Client: The target is a Crp/Fnr family transcriptional regulator from Litoreibacter: MNNSLRFPHLLKASLLNDLPDDKKVELIDLCSVRSFPKQEVVLAQGESTSGMFMVAHGTIEVSYMSEDGHKSIIYHAGEGDALGAIEAIADRPCAATCVAFPNTTVLFCATPLLFEQLKSPVMIRNLAVIFHDMMTRDNMFKSVDQFYSVEQKICVYLHDMSSRNSKFTQSQSYLANVVGCSRQTVNRELGTLRDMNIIDISKGAIGVLDQDALARRIEDLDLSQSSRKN

The starting design is an 81-residue minibinder: EESEIRRLFRYFKRLARQIRRYSGLSRERLRYFLRFFKIALKLMAEESGDLDDIDFDELDLDFDDDDDDDDEEEFLRRFRR

Co-folded model of the target and the binder:
Amino acid sequence: MNNSLRFPHLLKASLLNDLPDDKKVELIDLCSVRSFPKQEVVLAQGESTSGMFMVAHGTIEVSYMSEDGHKSIIYHAGEGDALGAIEAIADRPCAATCVAFPNTTVLFCATPLLFEQLKSPVMIRNLAVIFHDMMTRDNMFKSVDQFYSVEQKICVYLHDMSSRNSKFTQSQSYLANVVGCSRQTVNRELGTLRDMNIIDISKGAIGVLDQDALARRIEDLDLSQSSRKN
Amino acid sequence: EESEIRRLFRYFKRLARQIRRYSGLSRERLRYFLRFFKIALKLMAEESGDLDDIDFDELDLDFDDDDDDDDEEEFLRRFRR
Repeated sequence: MNNSLRFPHLLKASLLNDLPDDKKVELIDLCSVRSFPKQEVVLAQGESTSGMFMVAHGTIEVSYMSEDGHKSIIYHAGEGDALGAIEAIADRPCAATCVAFPNTTVLFCATPLLFEQLKSPVMIRNLAVIFHDMMTRDNMFKSVDQFYSVEQKICVYLHDMSSRNSKFTQSQSYLANVVGCSRQTVNRELGTLRDMNIIDISKGAIGVLDQDALARRIEDLDLSQSSRKN
Repeated sequence: EESEIRRLFRYFKRLARQIRRYSGLSRERLRYFLRFFKIALKLMAEESGDLDDIDFDELDLDFDDDDDDDDEEEFLRRFRR
């Protein structure tokens, strides 16, 4: 079955914006499919890639590992997001490790096919917008790390995840490591959010029920902190 | 009206300014992106013939790279293939 029929939602991916519909279908159908039923490394930091990956279903965690072994989460790639394009084009080692979460499926666009797409100004623009958005998001997360409380960071992380995926399926210990706090602190804030009907927690998965309420909680925690400081 | 290449050139000028001030982990990826996509855009503009007034050197980033020539030759070889 053609990839465009299996994954029709990919025709709306930002990478394909403003391409003619027949060109979107052609590109998607020329990619190969890779499935990850369990968590698996897709690209390791320092590894070469022979092409670009596009998330067809599921989530890929993008992280950087320092020489001391400290993991920093850069980005969670969701459906329609592309990874590894610039490394394939530049023939440079991957700057980050990409890990597929369980039940993730990707399309793989080999480097020769990717270079054919670079002959389109529309595709160049689409890639530029993607990199621009990545830079903007990184600047936002730097500000969050510097100025936000751990309770605010938990909310920001869940809000960002829910914008791209319906559920967070990683452990509370994982979330604690990402945010830089204790698992007890994560558990307490998740309990508060559940009691406020902002999230639902069932069978190891967290679903965001009300994204706007989550955003308002971030602001409310700001005001509470400002009051305590006087 | 205005060609897509000219609009993209203006967008790349803004992006170059932001990359110069950017200090995140993706800085090198953004630098490679800008360098190579400038070359691709320049070749498309030369084929057009009516965009000779565009100064693509405005997209250059002012750091290092004595080995730029080798990287650009490899990109061109792969791009033209």

What is the site like?

Consultant: Mostly helical, with a hydrophobic patch including target I86, I89, F115, L118, I124 and F131, and polar residues such as R92, H132 and D138. All structures and binding effects here are computed, not measured. Each step alters the running best binder, initially the starting design.

Client: Could you tell me whether I19→L/S23→Y/F75→R tends to improve or spoil binding?

Consultant: It is predicted to spoil it badly, leaving no reliable pose. Binder S23 had hydrogen-bonded to target K142, while I19 only grazed the target. Binder F75 lay against target I89, F115 and L118, hydrophobic neighbours that may accommodate a charge poorly.

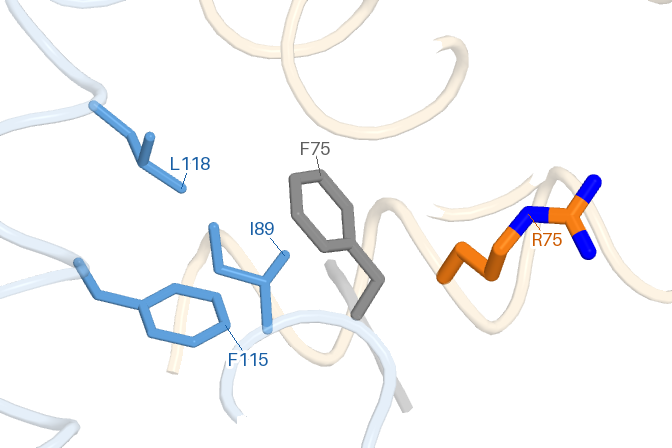
F75→R overlaid on the earlier pose, old side chain gray, new orange, and target I89, F115 and L118 blue. Here and below, any dashes link polar atoms that lie close in one sampled model; the text counts only contacts that most of the models share.

Client: Would F36→Y/F75→W/R78→I lose grip?

Consultant: Yes, its predicted grip loosens sharply, with no dependable placement. Binder F36, against target A90, gains a hydroxyl, and F75 grows bulkier. Isoleucine cannot reproduce binder R78's hydrogen bonds to the backbone of target A88 and I89.

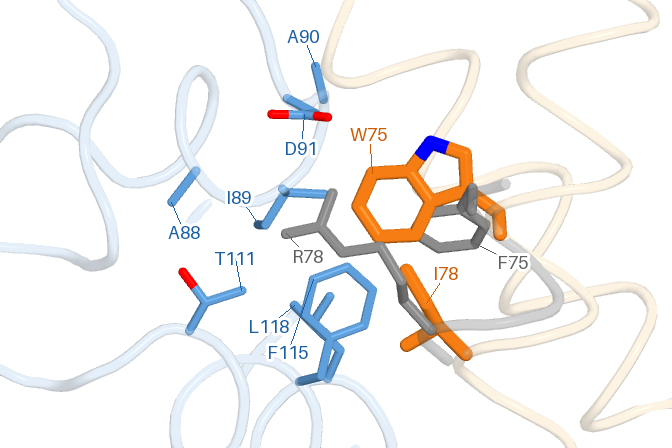
R78→I and F75→W overlaid on the earlier pose, near target A88, I89 and F115.

Client: What verdict would you give Q18→V/R29→K/R78→H?

Consultant: Very unfavourable; predicted binding plunges and the pose is uncertain. Valine cannot make binder Q18's hydrogen bond to target H132. Lysine keeps the charge binder R29 paired with target E87, but both arginine replacements shorten the reach.

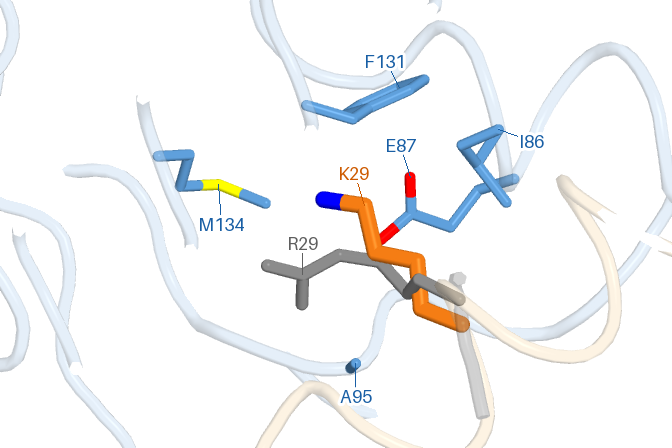
R29→K beside target I86, E87 and A95.

Client: Does Y11→F/Y22→R/L25→I help or hurt?

Consultant: It hurts greatly in the predictions, which settle on no pose. Binder Y11 and Y22 lose hydroxyls, having hydrogen-bonded to target H132 and D138 respectively. Binder L25, against target Y64, changes its branching. The effects cannot be separated.

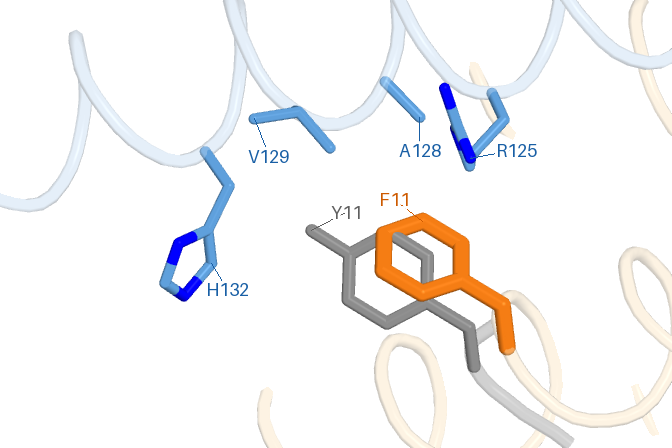
Y11→F beside target A128, V129 and H132.

Client: Would Y22→I/L25→Q/R78→Q loosen the hold?

Consultant: Yes, considerably, by prediction; no convincing complex emerges. Binder position 22 loses the ring that lay along target M135 and N139, loop position 25 turns polar, and glutamine at 78 may be too short for arginine's bonds to the target backbone.

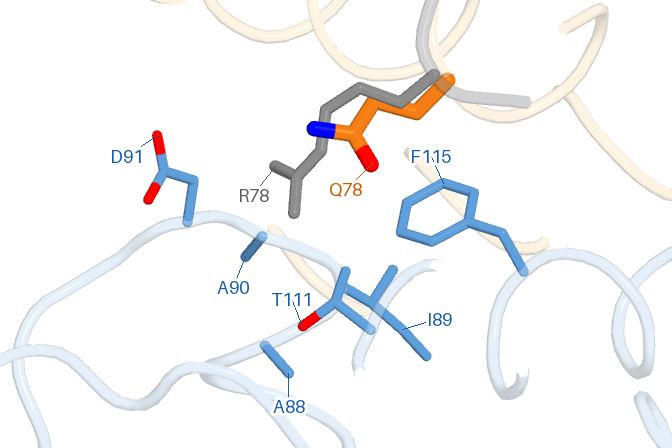
R78→Q near target A88, I89 and F115.

Client: Your verdict on S23→Y/M44→Y/R81→Q?

Consultant: Strongly unfavourable; computed binding falls and placement is unresolved. Tyrosines replace the binder's small loop serine and its flexible M44, which nestled against target K119, P121 and I124, so crowding is conceivable. Binder R81 bonded to target K119 through its backbone, which glutamine could also do.

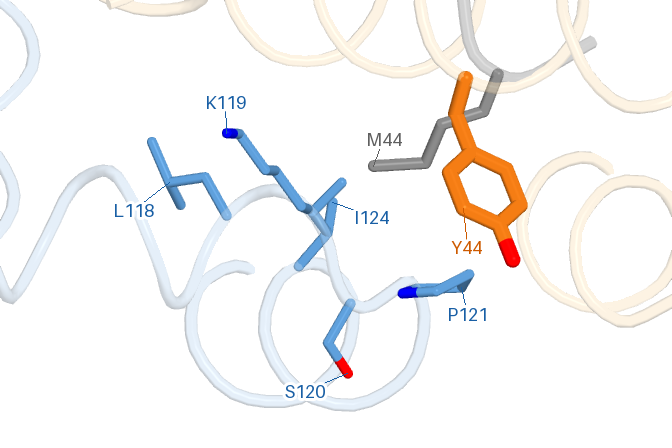
M44→Y beside target K119, P121 and I124.

Client: Does L15→Y/G24→K/F37→M improve or spoil binding?

Consultant: It is predicted to spoil it. Binder M37 keeps target I89, L118 and I124 but loses L127, suggesting it fills the patch less fully than phenylalanine. Binder Y15 still meets target H132, while K24 finds no lasting partner. Binder Y11 and Q18 lose their hydrogen bonds to that histidine, and new polar contacts elsewhere apparently fail to compensate.

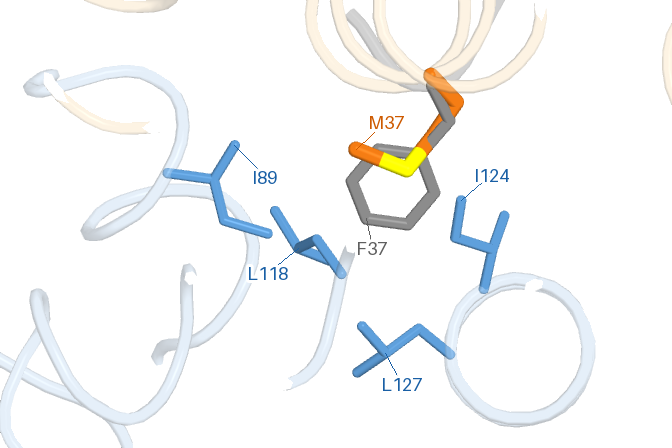
F37→M among target I89, L118, I124 and L127.

Client: Would E4→Y/F75→L/F79→L lose grip?

Consultant: Yes, a great deal in the model, with no trustworthy pose. Binder E4 had hydrogen-bonded to the backbone of target V122. Both phenylalanines in the binder's third helix covered target F115 and L118, and smaller leucines may leave gaps.

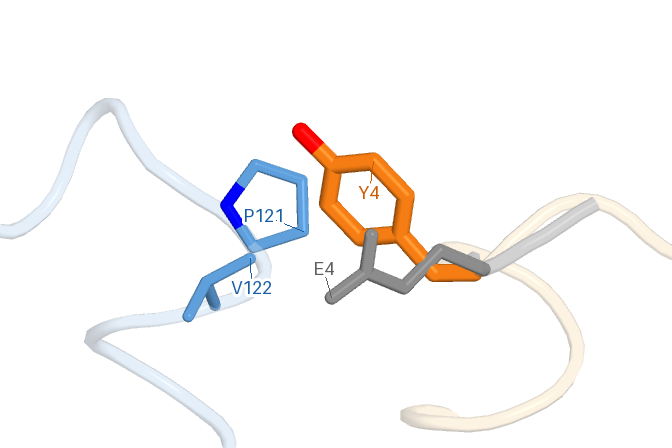
E4→Y overlaid on the earlier pose, beside target P121 and V122.

Client: How would you judge F33→E/M44→L/F75→L?

Consultant: Very unfavourably; expected binding collapses and no clear pose remains. Binder F33 sat among target I86, L127, A128 and F131, where burying a carboxylate is probably costly. The leucines preserve hydrophobicity but alter shape, so they may share the blame.

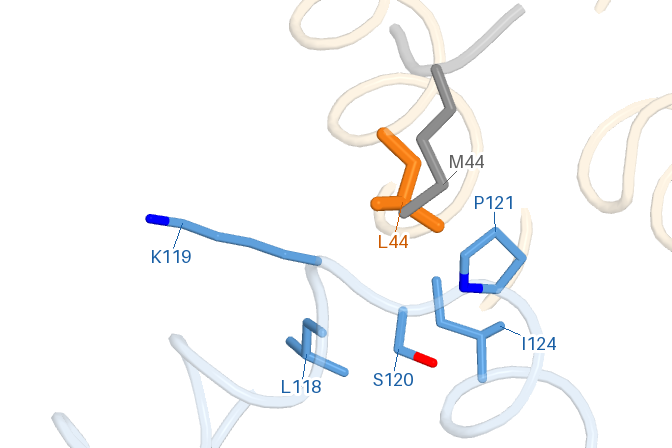
M44→L beside target K119, P121 and I124.

Client: Is R29→Q/F37→I/M44→F a help or a hindrance?

Consultant: A major hindrance to predicted binding, with the placement undetermined. Glutamine forfeits binder R29's salt bridge to target E87. In the same helix, position 37 loses its ring against target I89 and L127, while 44 gains one where methionine met target P121.

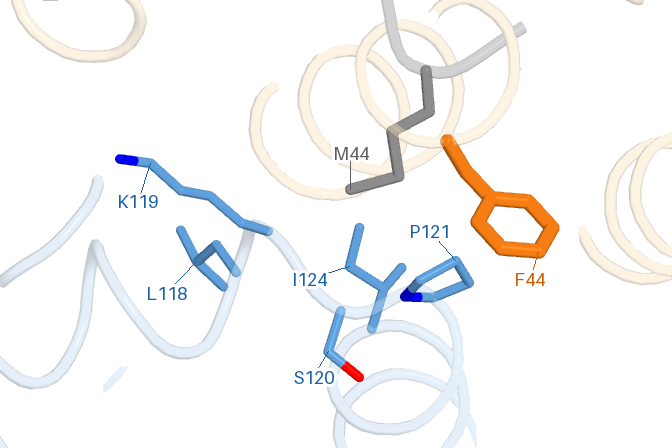
M44→F overlaid on the earlier pose, near target K119, P121 and I124.

Client: Would L15→I/G24→Q/R78→Y weaken the grip?

Consultant: Yes, severely, according to predictions that yield no credible pose. Isoleucine suits a helix less well than binder L15, which touched target H132. The binder loop loses a flexible glycine, and tyrosine is unlikely to mimic R78's bonds to the target backbone.

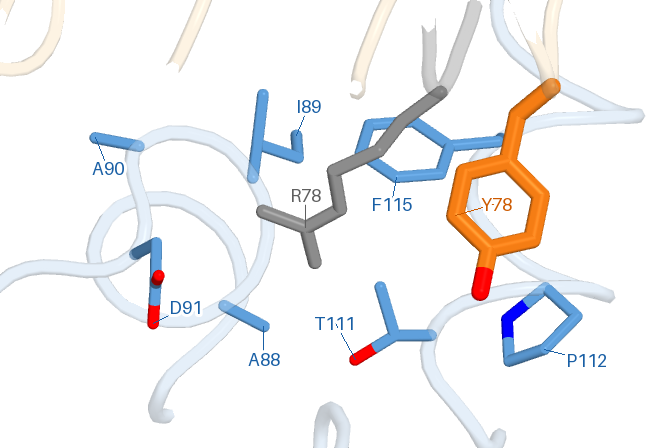
R78→Y near target A88, I89 and F115.

Client: What is the verdict on Y32→L/L43→V/M44→F?

Consultant: Favourable; predicted binding goes up, and this becomes the running best. The pose shifts. Binder L32 gives up tyrosine's hydrogen bond to target R92 but reaches target E87 and F131. Binder V43 meets target F115 and L118, where leucine had no consistent contact, and F44 keeps methionine's partners. Binder Y11 leaves target H132, while Y22 bonds to target T136.

The second helix plausibly seats better on the hydrophobic patch. M44→F also appeared in the previous group of substitutions but one, so its company evidently matters.

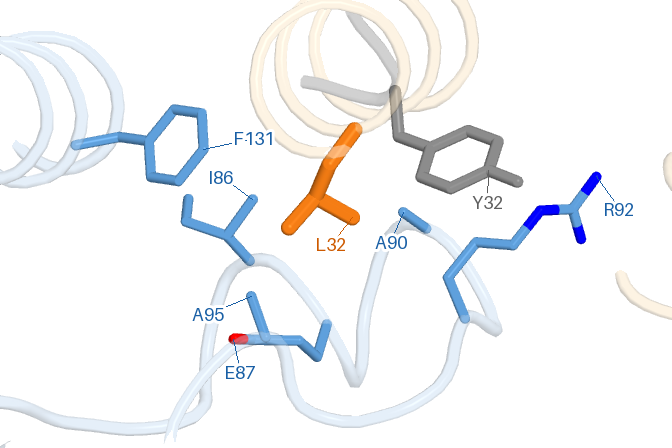
Y32→L among target I86, E87, R92 and F131.

Client: Does S23→Y/R29→M/F75→R improve or spoil that design?

Consultant: It is predicted to spoil binding. Binder M29 touches target F131 and M135 but loses arginine's salt bridge, which in this pose goes to target D138. Binder Y23 has no stable partner, and Y22 loses its bond to target T136. Those losses may outweigh binder R75's new salt bridge to target D91 and hydrogen bonds to the backbone of target A88 and I89.

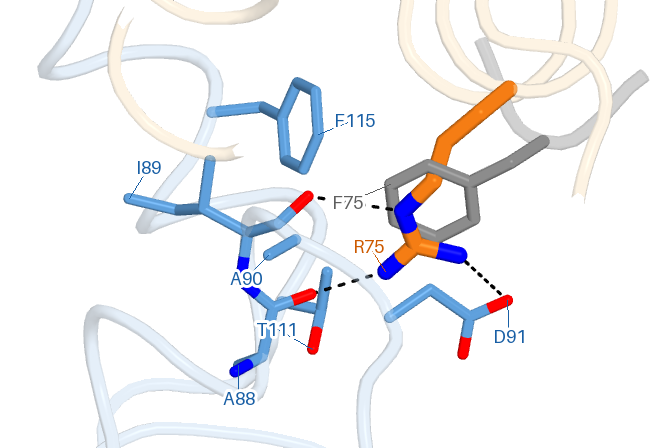
F75→R beside target A88, I89 and D91.

Client: Would S23→A/F36→Y/R78→I lose grip?

Consultant: Yes, its modelled grip loosens drastically, and the pose becomes doubtful. Binder S23 and R78 now only skim the target, whereas F36 lies among target I86, I89, L127 and A128. A hydroxyl in that nonpolar pocket is the likeliest culprit, though untested alone.

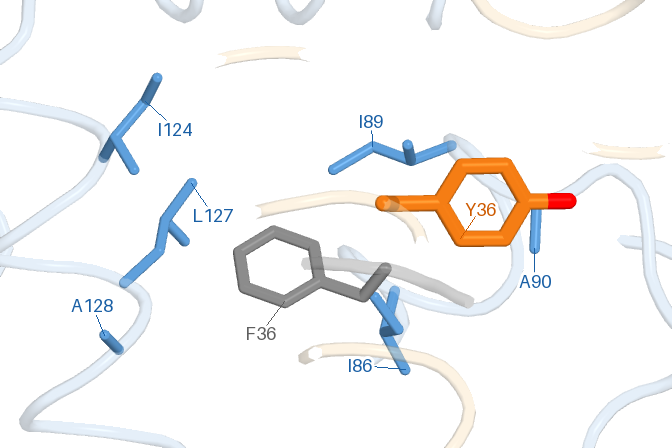
F36→Y among target I86, I89, L127 and A128.

Client: And your verdict on L30→F/L32→Y/F36→Y?

Consultant: Highly unfavourable; predicted binding drops, without a well-defined pose. Binder L30 only brushed target M135. Restoring tyrosine at 32, by target F131, and adding a hydroxyl at 36 may crowd the repositioned helix.

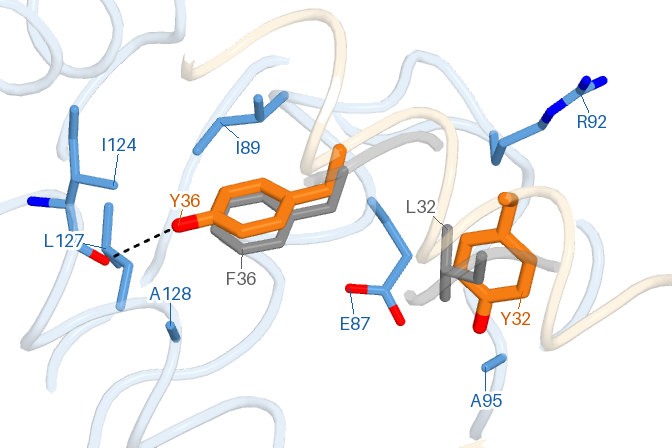
F36→Y and L32→Y near target E87, I89, R92 and L127.

Client: Does R29→G/L32→R/F44→H help or hurt?

Consultant: It hurts predicted binding, and the pose moves. Glycine removes binder R29's salt bridge to target D138. Binder R32 bonds to the backbone of target A90 but loses target I86 and F131 and sits near target R92, probably a repulsion. The more polar binder H44 loses target I124.

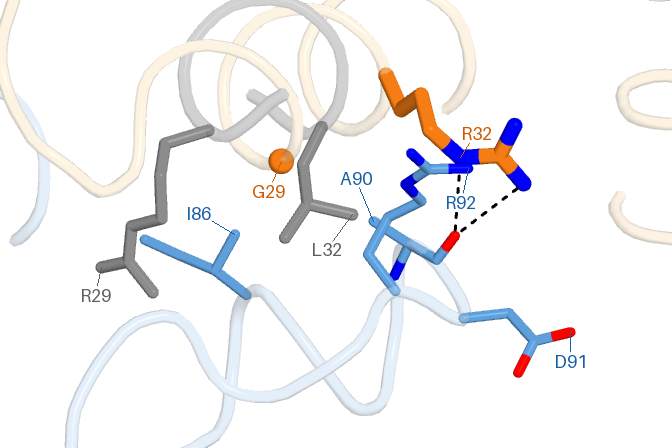
L32→R and R29→G near target I86, A90 and R92, with the old binder overlaid on the new pose.

Client: Would Y11→E/L25→V/F75→R lose grip?

Consultant: No, its predicted grip tightens, making it the running best. Binder R75 trades phenylalanine's packing against target I89 and F115 for the D91 salt bridge and bonds to the backbone of target A88 and I89, this time with binder R29 retained. Binder V25 keeps target M135 and exchanges D138 for N139. Binder E11 only grazes target R125, which tyrosine lay against, while L15 gains target V129 and Q18 gains target H132. No substitution earns the credit alone.

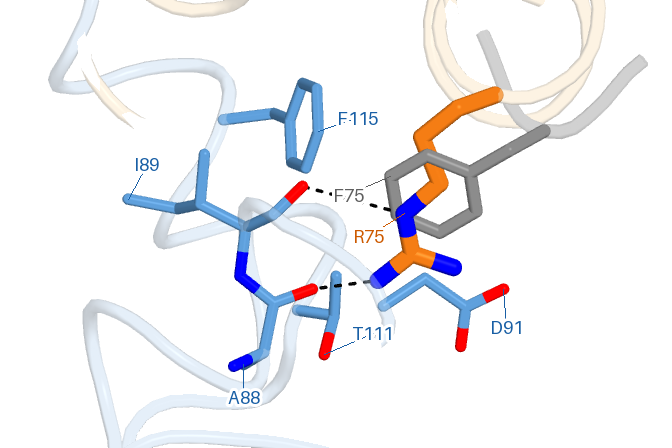
F75→R near target A88, I89, D91 and F115.

Client: Which design is best overall?

Consultant: That one, carrying Y11→E/L25→V/Y32→L/L43→V/M44→F/F75→R. It is predicted to bind far better than the start, with a confidently modelled interface: EESEIRRLFREFKRLARQIRRYSGVSRERLRLFLRFFKIALKVFAEESGDLDDIDFDELDLDFDDDDDDDDEEERLRRFRR

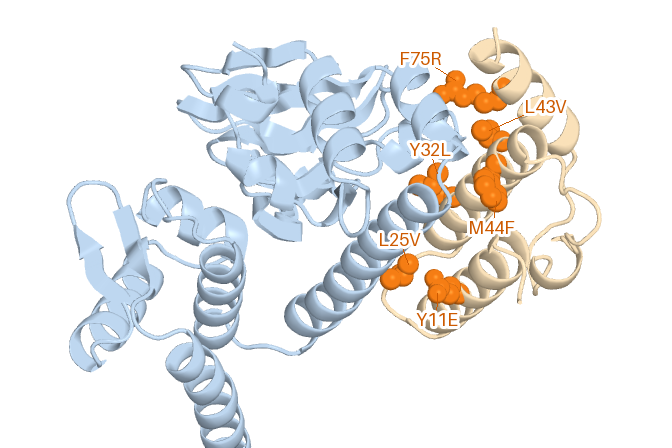
The final complex, target pale blue and binder pale orange, with side chains differing from the start as orange spheres.

Client: So what does this target want?

Consultant: The predictions favour a hydrophobic second helix: binder L32, F33 and F36 over target I86, I89, L127 and F131, then V43 by target F115 and L118, and F37 and F44 by target I124. Nonpolar binder L8, L15, I19 and F79 extend the coverage.

Around that core they favour matched polar partners: binder R29 with target D138, R75 with target D91 and nearby backbone, Q18 with target H132, and Y22 with target T136.

They discourage replacing binder R29, tyrosine at 23 or 36, acid at 33, and positive charge at 32 beside target R92. Since substitutions always came in groups, each warning is an inference.